Scientist: The target is a bacterial Stage 0 sporulation protein A homolog: MTKGHILIVDDDKNMLKMLRMFLVDDYNVTIVDSGKLALEAVIKKTPDLILLDYMMPLFDGPHVLEIIRKREESKNVPVLFLTSVTDREKILECLSLNPQGYLVKPISREELLQRVDEVLNPLKKIL
The starting design is a 65-residue minibinder: PPSEEELRRRQAEGRQEVDPQLPRDYEELKRRIREEGLSAEEALREMQRAAARNRERLARRVAAQ

Backbone model:
């Protein structure tokens, strides 16, 4: 059985290291620290799920997602936003992007694993 | 019926399309946030519930193919 592939995008390198550590036992994990590198990674290999920081300098999460969705090869990749931003205005903006979730930092290993599993393995509930 | 592994593979290979109901659910949630004054925490919980229902609906369609 091939492990699911998760791309993590966050400009905080310590956050990337921690999140990869949470997931690497169960998933294939690629980490990148910018929107530009996120796009390059998606083109190189389409992930099964993107964990995407909402606020990043120069090229933020919404812009990354917009471009990913213009590509036939990646337009349907599920996205979970993972961010410290909890402002209602940002949540309203996020809803227009139809993500599979909006997760708030800090997040525990258990909660992250649960949310990722729910997105990647939804058939568990009906089998 | 296909195995759980086969269904997961089909779903991953199909790149999990968003069910059209999700945008409608999210538009209603935006209305509730603006008009009913949902807190940020309540809004995030409702978003998670809507996304979970959407994923379940999509999974059922894939399983039925």
């Amino acid at each position: 059985m091939t492990k699911g592939h998760i791309l993590i995008v966050d400009d905080d390198k310590n956050m990337l290291k921690m999140l990869r550590m949470f997931l690497v036992d169960d998933y294939n994990v690629t980490i990148v620290d910018s929107g530009k590198l996120a796009l390059e990674a998606v083109i190189k290999k389409t992930p099964d799920l993107i964990l995407l920081d909402y606020m990043m300098p120069l090229f933020d999460g919404p812009h990354v997602l917009e471009i990913i969705r213009k590509r036939e090869e990646s337009k349907n990749v599920p996205v979970l936003f993972l961010t410290s931003v909890t402002d209602r205005e940002k949540i309203l903006e996020c809803l227009s992007l139809n993500p599979q979730g909006y997760l708030v930092k800090p997040i525990s290993r258990e909660e992250l694993l649960q949310r990722v599993d729910e997105v990647l393995n939804p058939l568990k509930k009906i089998l | 019926p296909p195995s759980e592994e086969e269904l997961r593979r089909r779903q991953a290979e199909g790149r999990q399309e968003v069910d059209p109901q999700l945008p409608r659910d999210y538009e209603e949630l935006k209305r509730r946030i603006r008009e009913e004054g949902l807190s940020a925490e309540e809004a995030l919980r409702e978003m998670q519930r809507a996304a979970a229902r959407n994923r379940e609906r999509l999974a059922r369609r894939v399983a039925a193919q």
How does it sit?

Colleague: All structures and binding outcomes here are computed predictions, with nothing measured in an assay. The binder has three helices. Its second lays Y26, L29, K30 and I33 across target L92 and L95. Its third places L44 and M47 against target Y102, while binder R55 forms a salt bridge with target E118. The first helix reaches target P122 and L127.

Scientist: What happens with I33F and A40L? Binder I33 touches target L92 and makes a backbone hydrogen bond to R88, while binder A40 grazes target T86, R88 and I91.

Colleague: Predicted binding is greatly reduced, and the mutant cannot be placed reliably on the target. Two larger side chains may crowd this region, but neither can be blamed alone.

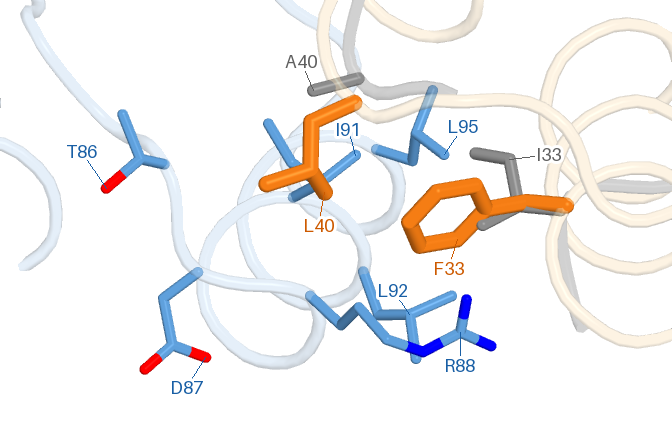
I33F and A40L near target T86, R88, I91 and L92, with old side chains gray, new ones orange and target residues blue. Dashes in these pictures mark polar contacts in a single prediction; the text follows the consensus of the predictions, so the two can differ.

Scientist: How about A40S with N54H? Binder N54 only brushes target Q100.

Colleague: The pair is predicted to be helpful, and this mutant becomes the current lead. S40 hydrogen-bonds to the backbone of target T86, and H54 to target Q100. Binder Q11 and R15 also gain bonds to the target backbone, at L120 and V119 respectively. Either edit could be responsible, since each turns a marginal contact into a polar one.

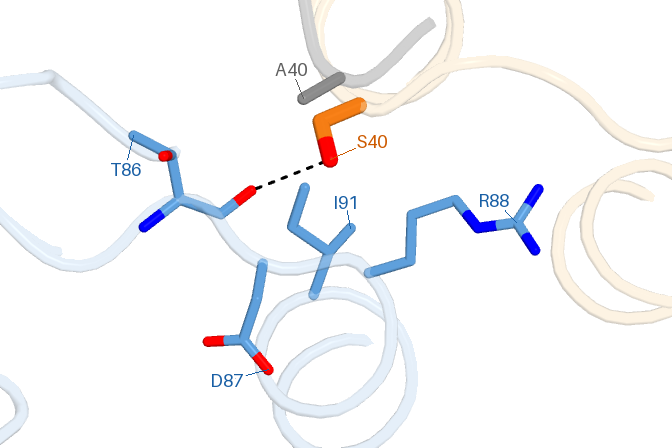
A40S beside target T86, D87, R88 and I91.

Scientist: And Q11I? Binder Q11 now hydrogen-bonds to the backbone of target L120 and L123 and lies against N121, P122 and L123.

Colleague: This mutant is predicted to bind more tightly and takes over as the current lead. I11 gives up the hydrogen bonds but still rests on target P122 and L123. Those nonpolar side chains probably suit a hydrophobic partner better than an amide.

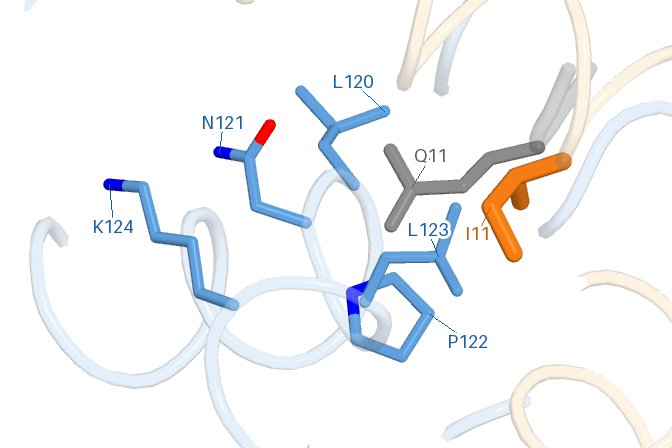
Q11I beside target L120, N121, P122 and L123.

Scientist: What does D19N do? Binder D19 sits in a loop, with no lasting target contact.

Colleague: It is predicted to be harmful. N19 gains a hydrogen bond to target N76, but the binder's first helix loses contacts with target T2, G4 and L123. The new bond may come at the cost of that helix's seating.

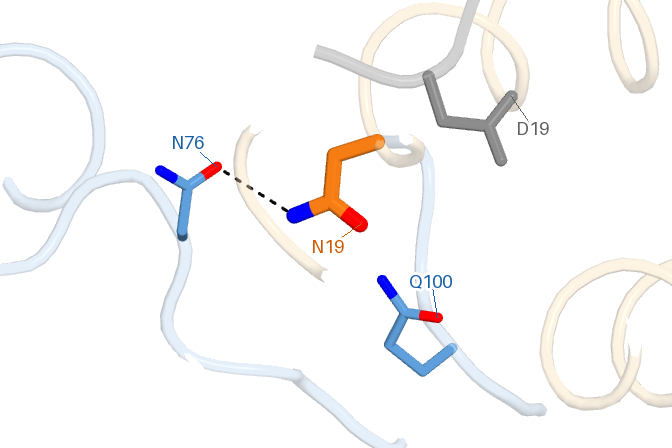
D19N with target N76 and Q100.

Scientist: Consider P23H with R55Y. Binder P23 touches target N98, while R55, besides its salt bridge, hydrogen-bonds to target Q100 and E118.

Colleague: The modelled interface deteriorates. H23 adds a hydrogen bond to target N98. Y55 keeps the packing and the bond to the backbone of target Q100, but loses the other polar links. Removing the positive charge beside target E118 is a plausible cause, though the edits are not separated.

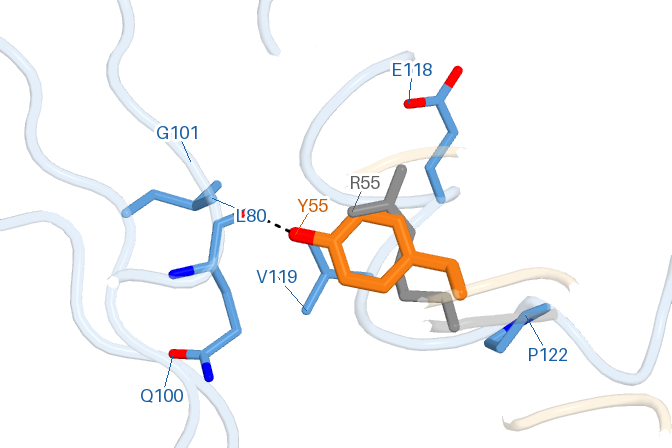
R55Y among target Q100, E118 and V119.

Scientist: What about L44D? That third-helix leucine rests against target I91 and Y102.

Colleague: The mutant is predicted to bind far more weakly. D44 hydrogen-bonds to target Y102 but leaves I91, and hydrogen bonds elsewhere disappear. Burying a carboxylate in a hydrophobic patch likely costs more than the new bond repays.

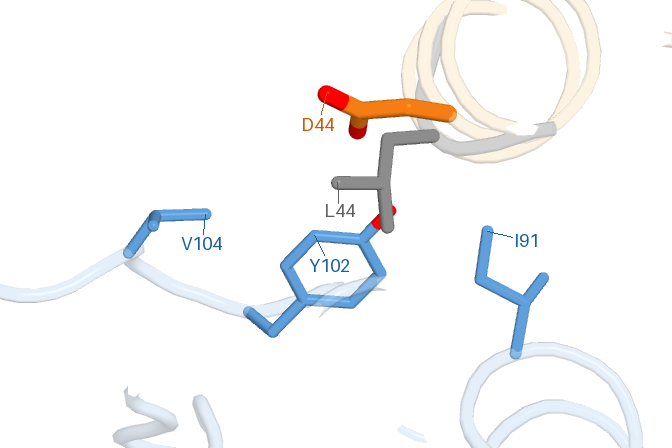
L44D beside target I91, Y102 and V104.

Scientist: Further along that helix, A51 touches target Q100. How does A51L fare?

Colleague: Predicted binding is reduced. L51 also reaches target G101, but binder M47 loses that same contact, and binder Q48 loses its hydrogen bond to target R115. The extra bulk seems to displace its neighbours.

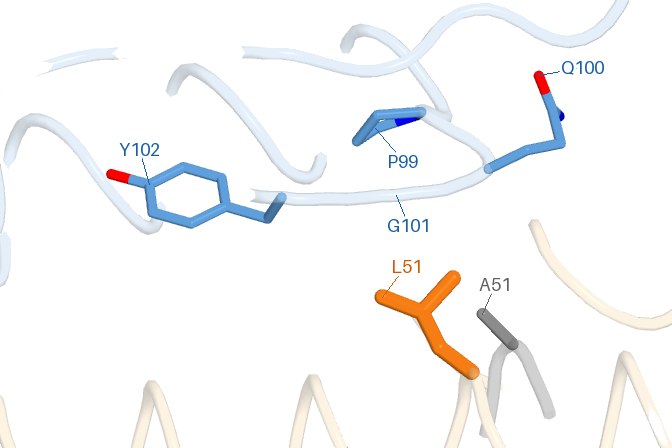
A51L next to target Q100, G101 and Y102.

Scientist: Take Y26L with A63L. Binder Y26 covers target L95, N98 and P99 and hydrogen-bonds to the P99 backbone. Binder A63 scarcely reaches target L123 and I126.

Colleague: Together they are predicted to be harmful. L63 meets target L123, I126 and L127, but L26 retains only target N98. Losing the tyrosine's broad ring and hydroxyl may outweigh any gain at the binder's end.

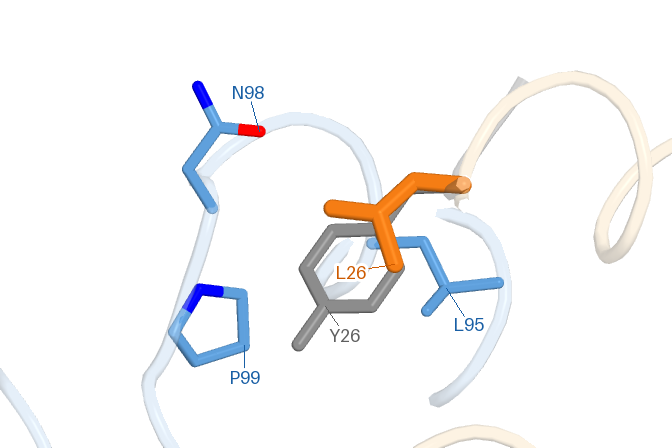
Y26L facing target L95, N98 and P99.

Scientist: And R15F with S40R? Binder R15 lies on target P78 and bonds to the V119 backbone, while S40 bonds to the backbone of target T86.

Colleague: This mutant is predicted to bind much worse. F15 touches target Q100 instead, and R40 merely leans on target T86. Both hydrogen bonds are gone, which probably loosens two separate parts of the interface.

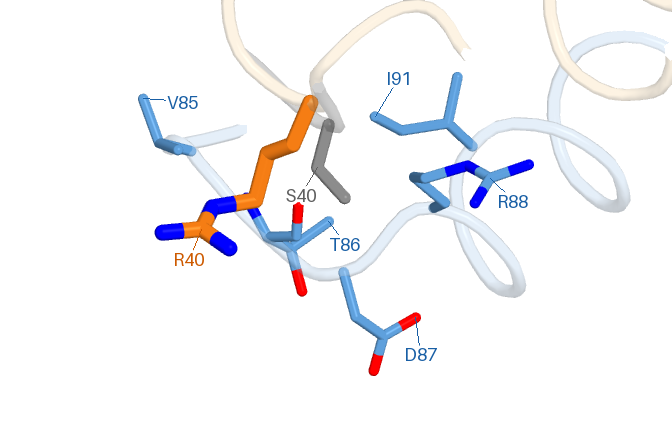
S40R near target T86, D87 and R88, with the old binder laid onto the new pose.

Scientist: What of I33Y alone? In the current lead, I33 lies against target R88 and L92.

Colleague: It is predicted to bind more weakly. Y33 adds contact with target I91 and a backbone hydrogen bond to R88, yet binder A43 and L38 lose their respective links to those residues. An aromatic ring may be too bulky here, which would also fit the mutant containing I33F.

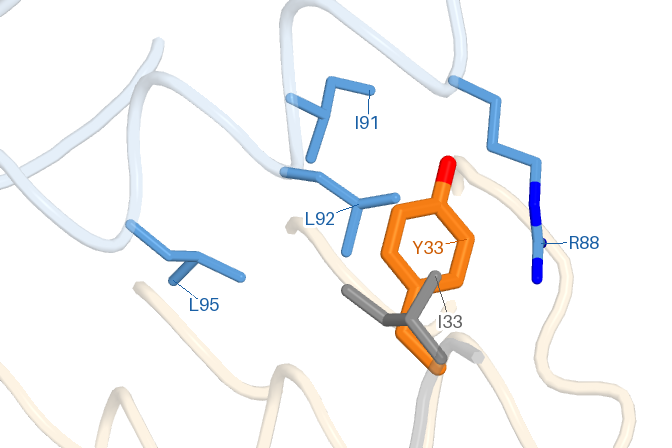
I33Y among target R88, I91, L92 and L95.

Scientist: Nearby, binder R34 touches target L92, and the backbone of binder loop residue L38 bonds to target R88. What do R34K and L38V do?

Colleague: Predicted binding is essentially unchanged, so the current lead stays. K34 still touches target L92, while V38 only skims target R88. That backbone bond appears dispensable, at least in this pairing.

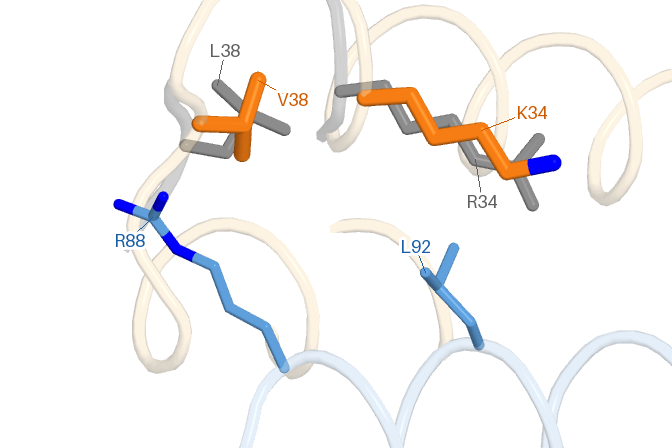
R34K and L38V near target R88 and L92.

Scientist: How about R8S with I11P, in the first helix? R8 bonds to the backbone of target T2 and touches G4, and I11 sits on target P122 and L123.

Colleague: The mutant is predicted to bind worse. Neither new residue holds a steady contact, and binder E5, L7 and R15 lose contacts too. Serine is probably too short, and proline, lacking a backbone amide hydrogen, may distort the helix.

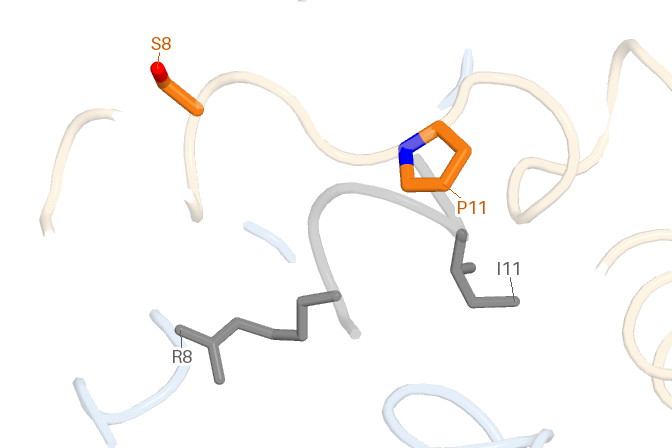
R8S and I11P, with the old binder laid onto the new pose and no target residue close enough to draw.

Scientist: What about E5M with A51F? Binder E5 touches target T2, and A51 touches target Q100.

Colleague: The modelled interface deteriorates sharply. M5 keeps the contact with target T2. F51 spreads across target P99 through Y102, while binder M47 loses target G101, and binder H54 and R55 each lose a bond to target Q100. The resemblance to A51L suggests crowding, although E5M may contribute.

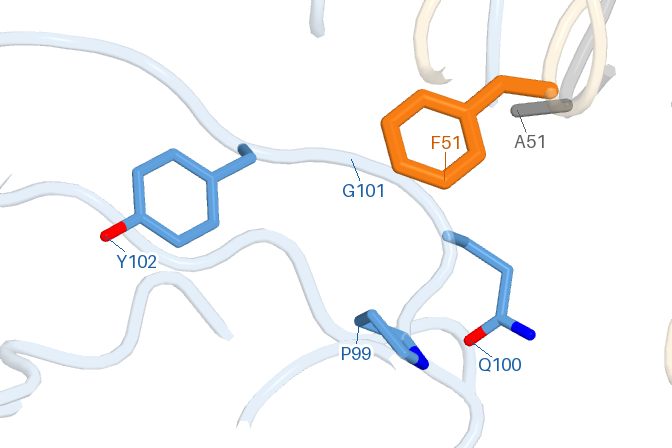
A51F against target P99, Q100, G101 and Y102.

Scientist: What does R15Q do by itself, given that arginine's contacts with target P78 and V119?

Colleague: It is predicted to be very harmful. Q15 still touches target P78 but misses the V119 backbone, and binder R55 loses some of its hold on target Q100. Glutamine can donate hydrogen bonds, but may lack the reach or charge needed here.

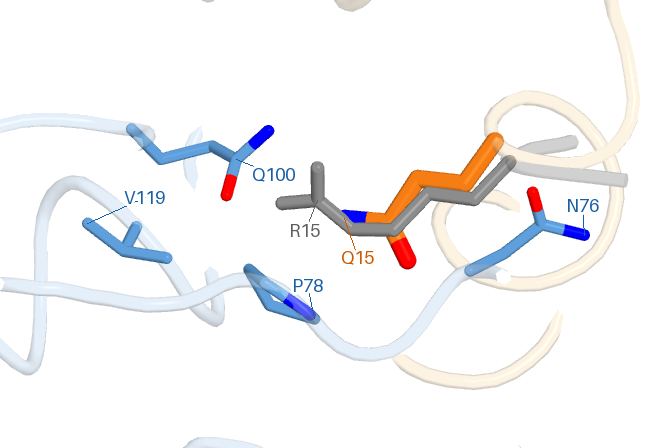
R15Q with target N76, P78, Q100 and V119.

Scientist: And R15L, replacing the same arginine with a hydrophobic residue?

Colleague: Predicted binding is strongly reduced. L15 touches target N98 instead, and the first helix moves toward target E66 and S96, losing contacts with T2 and L123. This suggests that arginine helps fix where the helix lies.

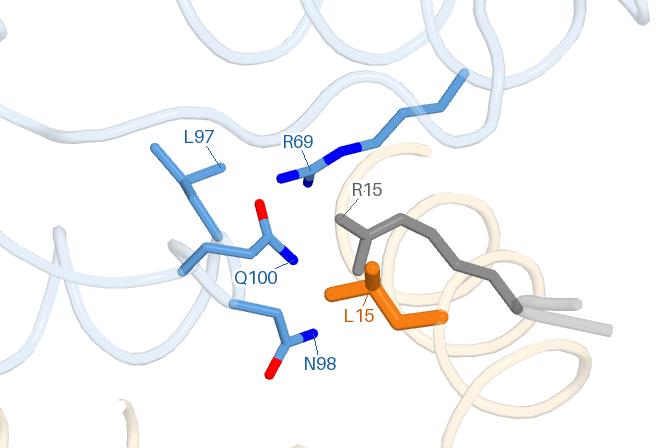
R15L near target L97, N98 and Q100, with the old binder laid onto the new pose.

Scientist: How does R15K compare, with lysine in that spot?

Colleague: It is predicted to bind more weakly than the current lead, though the drop is smaller than with glutamine or leucine. K15 bonds through its backbone to target N76, but loses P78 and V119. Positive charge may help, yet arginine's longer, forked side chain seems to supply something more.

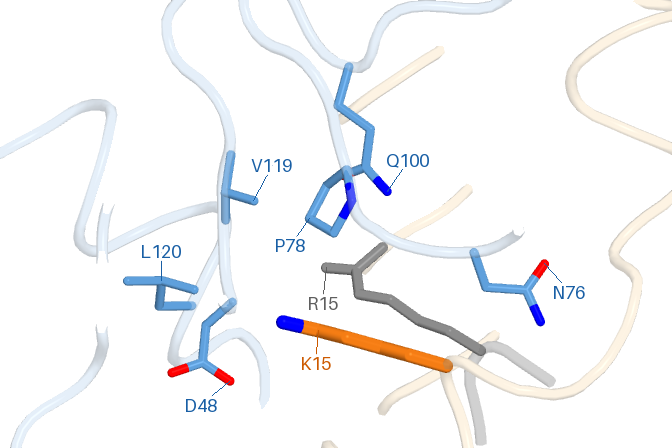
R15K among target D48, N76, P78 and V119.

Scientist: Consider Q16K with M47L. Binder Q16 hydrogen-bonds to target N76, and M47 nestles against target L95, G101 and Y102.

Colleague: Predicted binding is improved, making this mutant the current lead. K16 hardly meets target N76, L47 keeps methionine's partners, and binder K30 gains packing against target S96. The contacts do not clearly explain the gain. Leucine may fill the site with less flexibility, but either edit could be responsible.

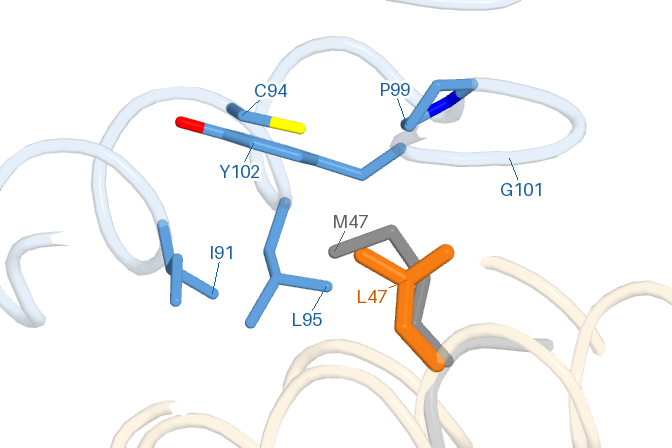
M47L against target L95, G101 and Y102.

Scientist: What happens with L47F, where the leucine now touches target L95, G101 and Y102?

Colleague: The mutant is predicted to bind far worse. F47 reaches target I91, C94 and P99 but leaves G101. The binder's first helix also changes partners, losing contacts with target T2 and G4 while gaining D48 and L120. The ring is probably too large to fit without shifting the binder.

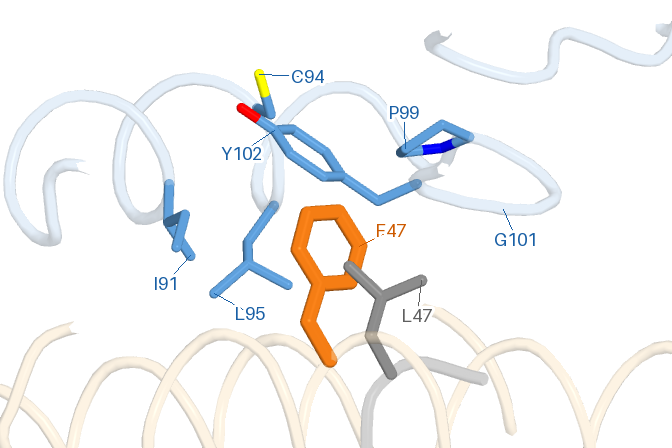
L47F among target I91, C94, L95, P99 and Y102.

Scientist: Which design comes out best overall?

Colleague: The one carrying Q11I, Q16K, A40S, M47L and N54H: PPSEEELRRRIAEGRKEVDPQLPRDYEELKRRIREEGLSSEEALRELQRAAARHRERLARRVAAQ
It is predicted to bind far better than the starting design, with a confidently modelled interface.

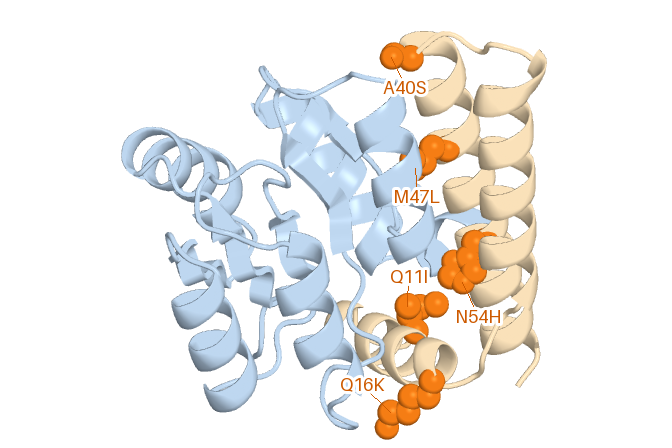
The whole final complex, with the target pale blue, the binder pale orange and side chains that differ from the start as orange spheres.

Scientist: So what does this target want from a binder?

Colleague: The predictions favor moderately sized hydrophobic side chains at binder positions 33, 44 and 47, covering target I91, L92, L95 and Y102, with binder Y26 alongside and a small alanine at 51. Isoleucine at binder position 11 suits target P122 and L123.

Around that core, they favor well-placed polar groups. Binder R15 reaches the backbone of target V119, and no substitute tried matches it. Binder R55 ties together target Q100 and E118, while binder S40 and H54 bond to target T86 and Q100. The evidence for binder positions 26, 40, 54 and 55 comes from paired edits, so it is less certain.

They disfavor aspartate at binder position 44, aromatic rings at 33 or 47, extra bulk at 51 and, possibly, proline in the first helix. A larger side chain often touches more of this target while predicted binding falls, so the favored residue is one that fits its site and leaves its neighbours' contacts intact.